# Reading the interface between a minibinder and a PocR domain

A helix-borne phenylalanine, with an aspartate and a leucine close by, is the landmark of this site. The target is a PocR domain-containing protein from Desulfobacterales, possibly just one domain of it, and the binder is a 63-residue minibinder that meets it with two helices.

Target sequence: MELLDLCPLETWKSLEDEIRSRSGLNAGAFSIEGIRLIPPAVWPNRLCPQIKANPKGQSFICATAHMNIANMAQATGKPAIEECDAGMLKMAVPIFVHEEFVGTVSGCGRLLEDGEVDTFLVGKITGMEEATLEELASDVPSLSMQDARTACRFIEEQVAQIVKAYQGPPP

Starting binder: NEIKRAILIALYFQQSEVRGARHREYRELKHDPNGTEEQIIAAFDAYMEAKQILYDIAEELFN

This is the structural model for those sequences.
Amino acid sequence: MELLDLCPLETWKSLEDEIRSRSGLNAGAFSIEGIRLIPPAVWPNRLCPQIKANPKGQSFICATAHMNIANMAQATGKPAIEECDAGMLKMAVPIFVHEEFVGTVSGCGRLLEDGEVDTFLVGKITGMEEATLEELASDVPSLSMQDARTACRFIEEQVAQIVKAYQGPPP
Amino acid sequence: NEIKRAILIALYFQQSEVRGARHREYRELKHDPNGTEEQIIAAFDAYMEAKQILYDIAEELFN
């Protein structure tokens, strides 16, 4: 089963926009293969676009973080909140239809309170100079754990409504 | 089969704990005023290794 079998693209777009409006997170729906359904239009910071533009950053920071948190969410059947290797919050809400895992709705791109960007790790992986990374990291916005949990709960409620509204056959 | 899958699930969660421990050790060493660059690099390498092992298990489990 695919994400577009559950609901139209416009529904996923509206959900992503509302998650961003409520939380400031880089939000998206992802397939079981970890493929983002809709490319991001708005970034919460200046650093993440640079990491994703670097092939090693995309592969070993961003894609790896997604795979890890999506696997946790699939295995537990519950939402997961972690940090990516660059030190930013990442959350994933699993999508199950008739007990089949079909993907996640995820959010990232802000620091948890008292969090920091790991410029050493990013530099080692991407080859970017640490001074450049420190400048890019200097204005990454933060999010309290309470606000992160509120955003995660909102996403979980919306996913549940999408799954409940689905009237197609079981897999 | 079911026995292989159950073993892989157990290995996945066990390795997830190892990954978490290596990550904490790396972060603690990074913030240690007595931590040397050599120690930090060694902890970083150990963390990357633990991460790779977890992803190899996950690839087999979730494919």

Nothing here is measured in an assay: structures and outcomes alike are computed. Each variant is compared with the parent sequence, the best design so far. Swaps are always in the binder.

## 1. Y55K/A58I

On binder helix 2, Y55 grazes target M67 and A58 grazes target N71. What does Y55K/A58I do to binding?

Nothing notable is predicted, so the parent stays. The binder adopts a different pose, with K55 against target F120 and I58 against target L121, K124 and I125, apparently an equally good fit.

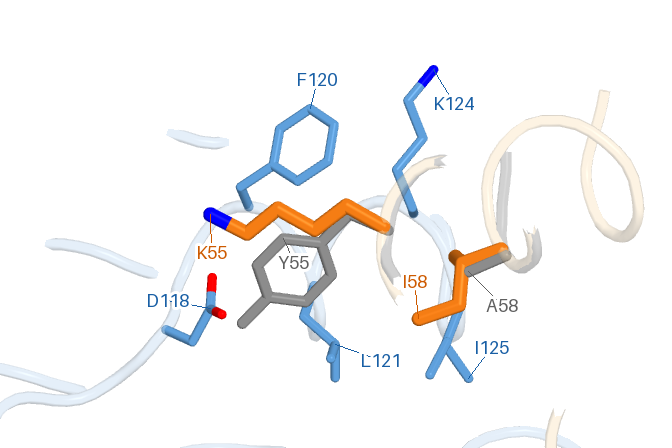
Y55K/A58I near target F120, L121, K124 and I125, with the old binder laid onto the new pose; old side chains are gray, new ones orange and target residues blue. Only one of the repeated predictions is pictured each time, with dashes for its possible hydrogen bonds; the discussion ignores those that don't recur across predictions.

## 2. I40K/Y55K

Binder I40 rests on target F120, while Y55 brushes target M67. Is I40K/Y55K worse at binding than the parent sequence?

No, they are predicted to be comparable, and the parent stays. K40 only skims F120 and K55 has no lasting partner. A new contact between binder Y26 and target L121 may compensate.

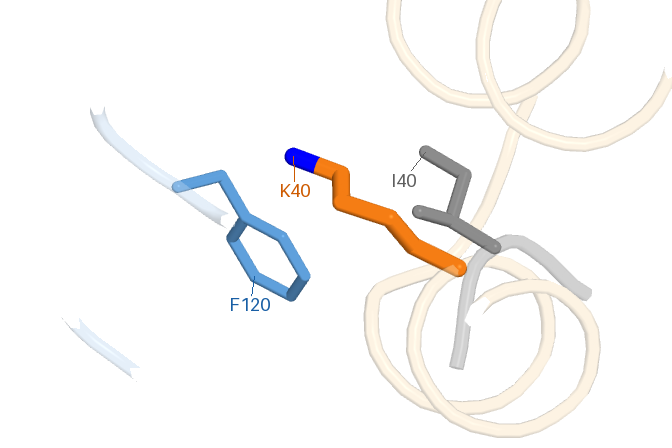
I40K beside target F120.

## 3. Y55V

Binder Y55 has only that light contact with target M67. Is Y55V a gain, a loss or neutral for binding?

The prediction is neutral, and the swap is dropped. Valine grazes target T64, and binder M48 meets target I125. The tyrosine ring seems dispensable in this pose.

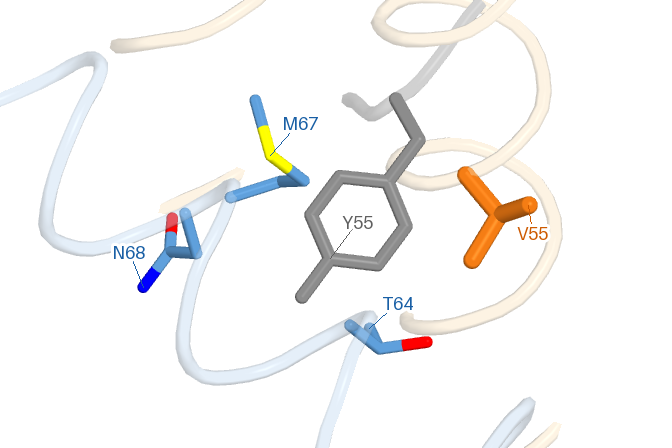
Y55V near target T64, M67 and N68.

## 4. Y26H/Y55Q

On binder helix 1, Y26 lies against target D118 and F120 and hydrogen-bonds to D118; Y55 skims target M67. What does Y26H/Y55Q do to binding?

Predicted binding holds steady, so the parent stays. Histidine, another polar ring, keeps the hydrogen bond and the F120 contact, which probably explains the tolerance. Q55 brushes target T64.

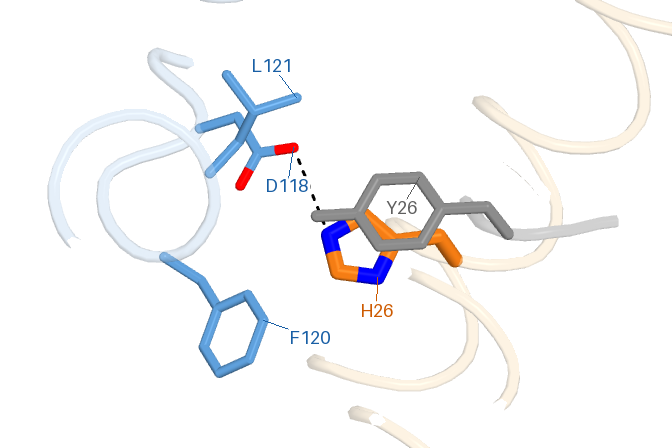
Y26H with target D118, F120 and L121.

## 5. I41D

Binder I41, on helix 2, just reaches target F120 and K124. Does I41D bind worse than the parent sequence?

No, the predictions are similar, and the parent stays. Aspartate forms a salt bridge with K124, but such a pair may barely repay the cost of shedding water.

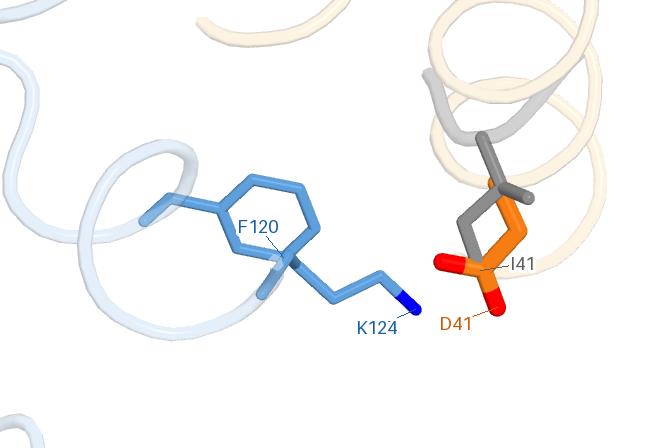
I41D beside target F120 and K124.

## 6. F44G

Binder F44, on helix 2, presses against target L121 and K124. Is F44G a gain, a loss or neutral?

It is a predicted loss and is discarded. The binder can no longer be placed reliably. Glycine removes a large hydrophobic side chain and tends to loosen helices, and either effect could be responsible.

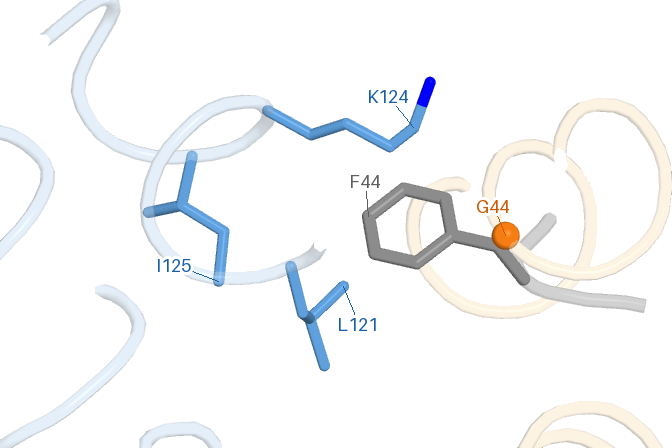
F44G near target L121, K124 and I125.

## 7. Y47N/K51M

From binder helix 2, Y47 hydrogen-bonds to target D85 and K51 forms a salt bridge with it. What does Y47N/K51M do to binding?

It weakens predicted binding, so the parent stays. No trustworthy pose emerges. Shorter asparagine and uncharged methionine probably leave the carboxylate without partners, though their effects cannot be separated.

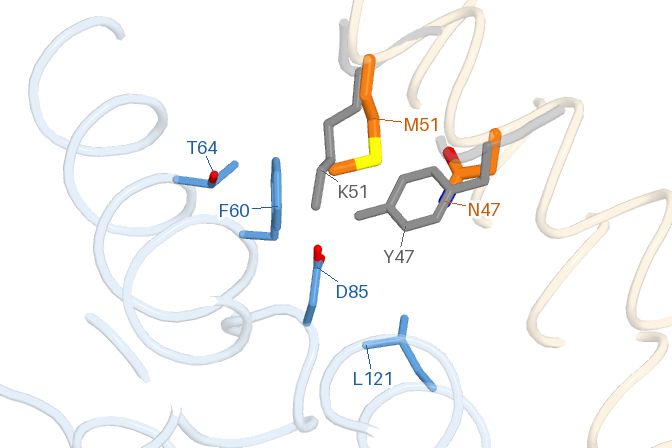
Y47N/K51M laid onto the earlier pose, near target F60, T64, D85 and L121.

## 8. K30N/F62H

Binder K30 pairs with target D118 and touches F120; binder F62, near the end of helix 2, covers target N71, Q74 and A75. Is K30N/F62H worse at binding than the parent sequence?

Yes, it is predicted to be worse and is dropped. Its pose is uncertain. The lost charge, the less hydrophobic ring or both could be the cause.

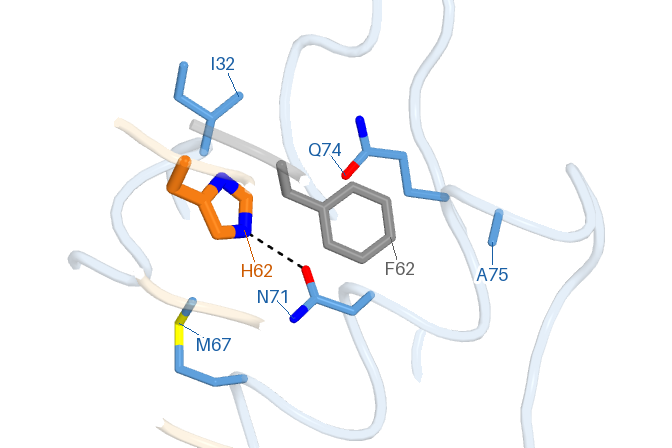
F62H near target N71, Q74 and A75.

## 9. Y26W/F62K

Binder Y26 engages target D118 and F120, and binder F62 lies over target N71, Q74 and A75. Is Y26W/F62K a gain, a loss or neutral?

A loss is computed, and the parent stays. There is no dependable pose to inspect. Tryptophan may crowd its neighbors, or lysine may replace the phenyl ring poorly.

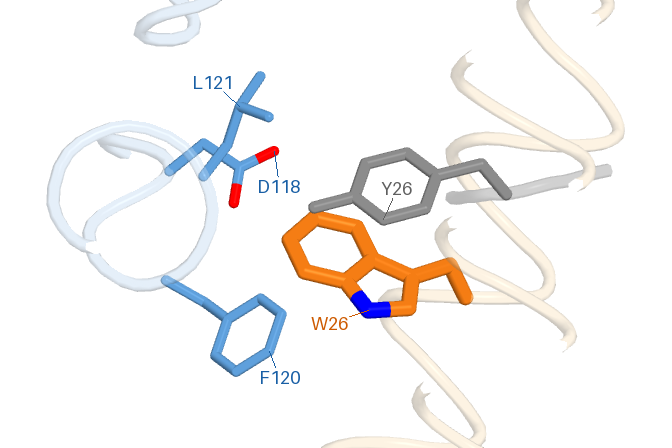
Y26W with target D118, F120 and L121.

## 10. H31R/Y55K

Binder H31, on helix 1, hydrogen-bonds to target E116, while Y55 grazes target M67. What does H31R/Y55K do to binding?

Little changes in the prediction, and the parent stays. Neither new side chain finds a steady partner. The E116 bond may be dispensable, or offset by a new salt bridge from binder R19 to target E82.

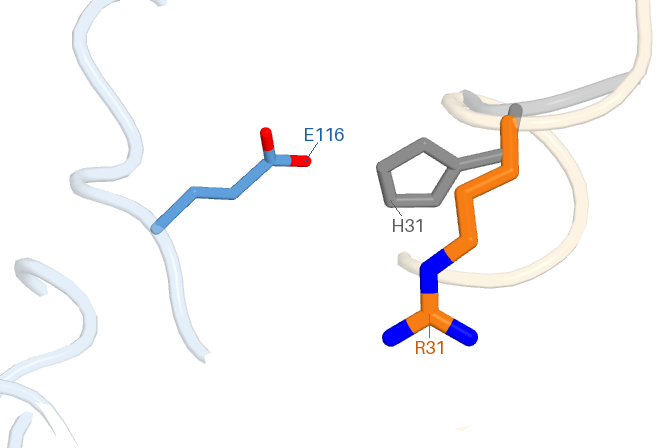
H31R beside target E116.

## 11. R19S/R27T

On binder helix 1, R19 brushes target N68 and D85, and R27 forms a salt bridge with target E83. Does R19S/R27T bind worse than the parent sequence?

No, computed binding is comparable, and the parent stays. Both short side chains lose touch with the target, while binder Y12 meets target M72. Neither arginine appears essential here.

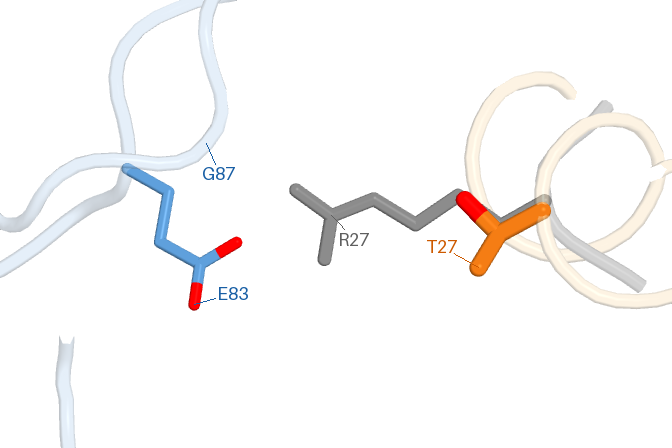
R27T near target E83 and G87.

## 12. R27K

Binder R27 pairs its charge with target E83. Is R27K a gain, a loss or neutral?

It is a predicted gain and becomes the parent sequence. Lysine keeps the salt bridge, and binder Y12 gains contact with target A75. The slimmer side chain may let helix 1 settle, but the contacts offer no clear explanation.

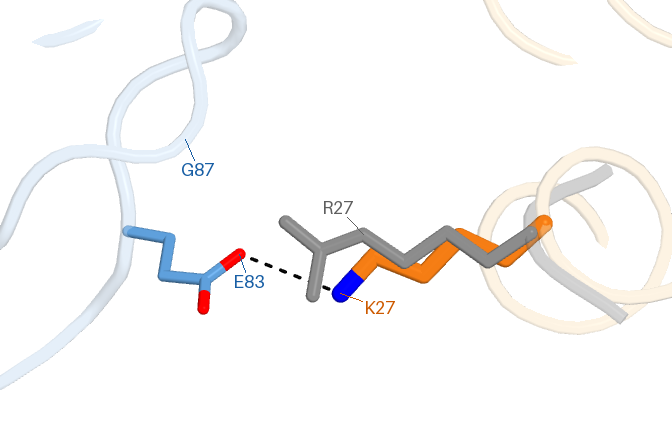
R27K near target E83 and G87.

## 13. R19Y

Binder R19 now only skims target N68. What does R19Y do to binding?

It weakens modelled binding and is dropped. Tyrosine leans on N68 and hydrogen-bonds to target D85, but the pose shifts. Binder Y12 loses its hydrogen bond to the backbone of target M72, and binder Y12 and F13 both leave target A75. Those losses seem to outweigh the new contacts.

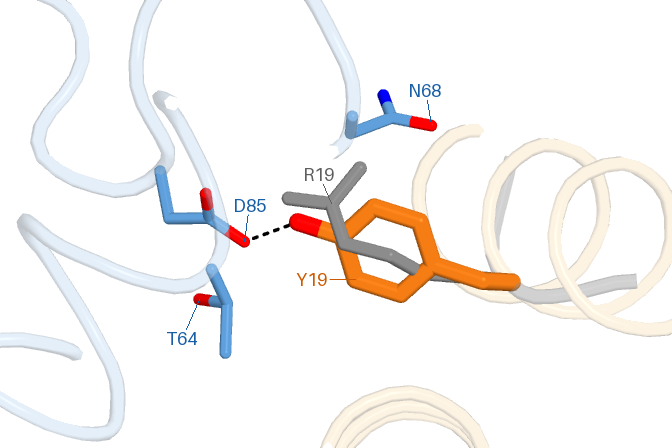
R19Y near target T64, N68 and D85, with the old binder laid onto the new pose.

## 14. M48Y

Binder M48, on helix 2, sits against target L121. Is M48Y worse at binding than the parent sequence?

No, it is predicted to be better and is carried forward. Tyrosine contacts target D85 and I125 and hydrogen-bonds to D85 and the F60 backbone, although binder K51 loses its packing against D85. A hydroxyl-tipped ring probably suits this partly hydrophobic, partly polar spot.

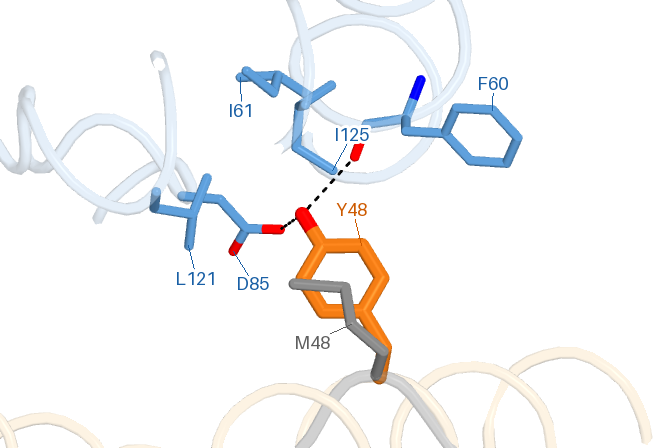
M48Y among target F60, D85, L121 and I125.

## 15. Y12W

Binder Y12, on helix 1, rests on target N71, M72 and A75 and hydrogen-bonds to the M72 backbone. Is Y12W a gain, a loss or neutral?

It is a predicted loss, so the parent stays. Tryptophan touches the same residues without the hydrogen bond, a likely cost in this pose. Binder A58 also leaves target N71, and binder R19 switches from target E82 to D85.

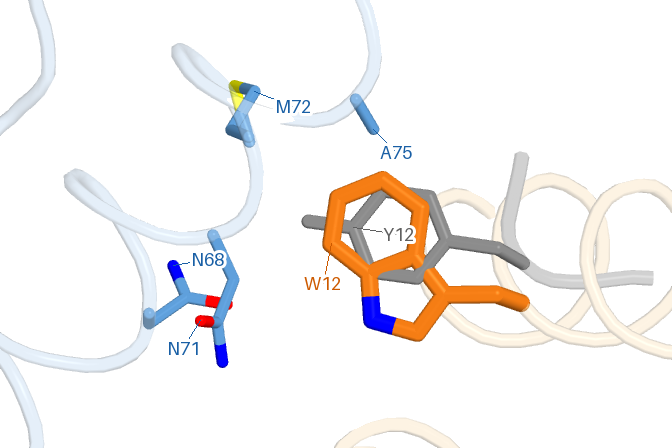
Y12W against target N71, M72 and A75.

## 16. Y12W/Y55V

Binder Y12 still occupies target N71, M72 and A75, and binder Y55 grazes target M67. What does Y12W/Y55V do to binding?

It strengthens predicted binding, and both swaps join the parent sequence. The pose shifts: W12 lies on target T64, M67 and N68, and V55 on target S59 and F60.

Y12W alone is a predicted loss, and Y55V alone is neutral in an earlier parent, so the swaps appear to cooperate. Perhaps the smaller valine lets the binder slide to where tryptophan fits.

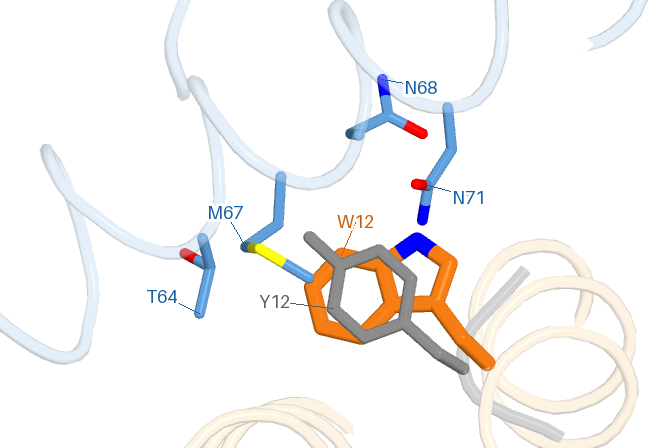
Y12W near target T64, M67 and N68, with the old binder laid onto the new pose.

## 17. Y26M

Binder Y26 hydrogen-bonds to target D118 and nestles against D118, F120 and L121. Does Y26M bind worse than the parent sequence?

Yes, far worse by prediction, and the parent stays. Methionine keeps F120 and L121 but loses D118, while binder F44 and Y48 lose target L121 and I125 respectively. Since histidine keeps the hydrogen bond and is tolerated in variant 4, a polar ring probably matters here.

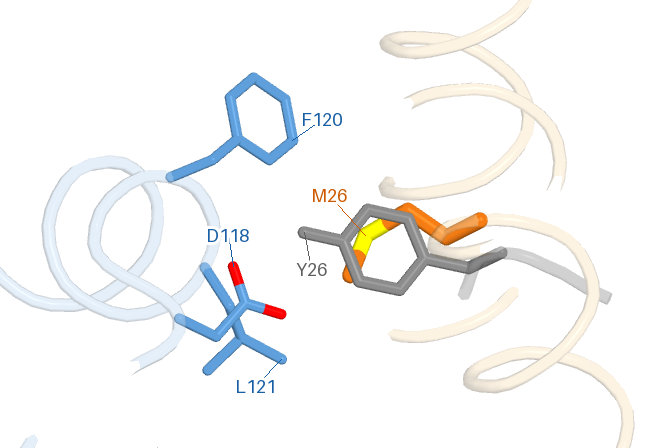
Y26M with target D118, F120 and L121.

## 18. K30Q/F44T

Binder K30 forms a salt bridge with target D118, and binder F44 covers target F120, L121 and K124. Is K30Q/F44T a gain, a loss or neutral?

It is a large predicted loss and is discarded. Q30 scarcely reaches D118, T44 misses L121, and binder R19 and H23 let go of target D85. A new salt bridge from binder D45 to target K124 does not make up for this. Lost charge and lost bulk may both contribute.

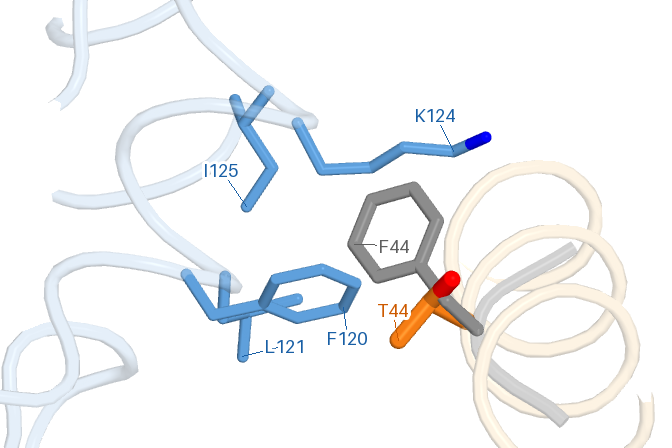
F44T near target F120, L121, K124 and I125.

## The resulting design

The overall best design carries Y12W/R27K/M48Y/Y55V. It is predicted to bind far better than the start, with a confidently modelled interface.

Final binder: NEIKRAILIALWFQQSEVRGARHREYKELKHDPNGTEEQIIAAFDAYYEAKQILVDIAEELFN

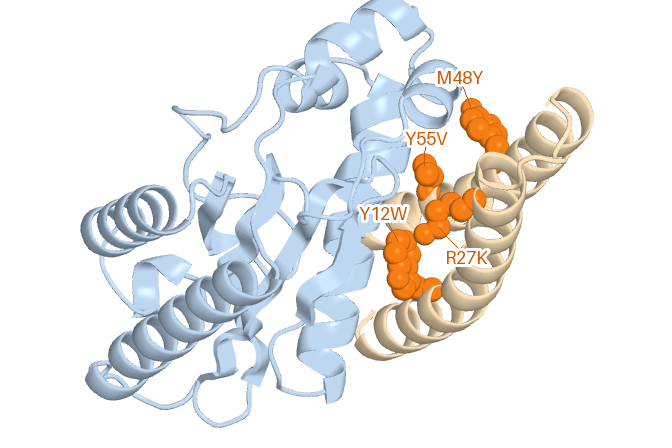
The whole final complex, with the target pale blue, the binder pale orange and the Y12W/R27K/M48Y/Y55V side chains as orange spheres.

## What this target wants

Around target D118, F120 and L121, the predictions favor a hydrogen-bonding ring at binder position 26 and a large hydrophobic side chain at 44. A positive charge at 30 probably helps, though it is never changed alone.

Around target D85 and F60, they favor polar partners: binder tyrosines at 47 and 48 and lysine at 51, with 47 and 51 tested only together. Along target S59 to N68, they favor tryptophan at binder position 12 when paired with valine at 55. Lysine is preferred to arginine at 27, although it is not among the final contacts.

The predictions argue against shrinking binder F44, stripping partners from either target aspartate, or adding bulk that pulls established contacts apart. An extra salt bridge or hydrogen bond is no guarantee of a predicted gain, so judge each swap across the whole interface.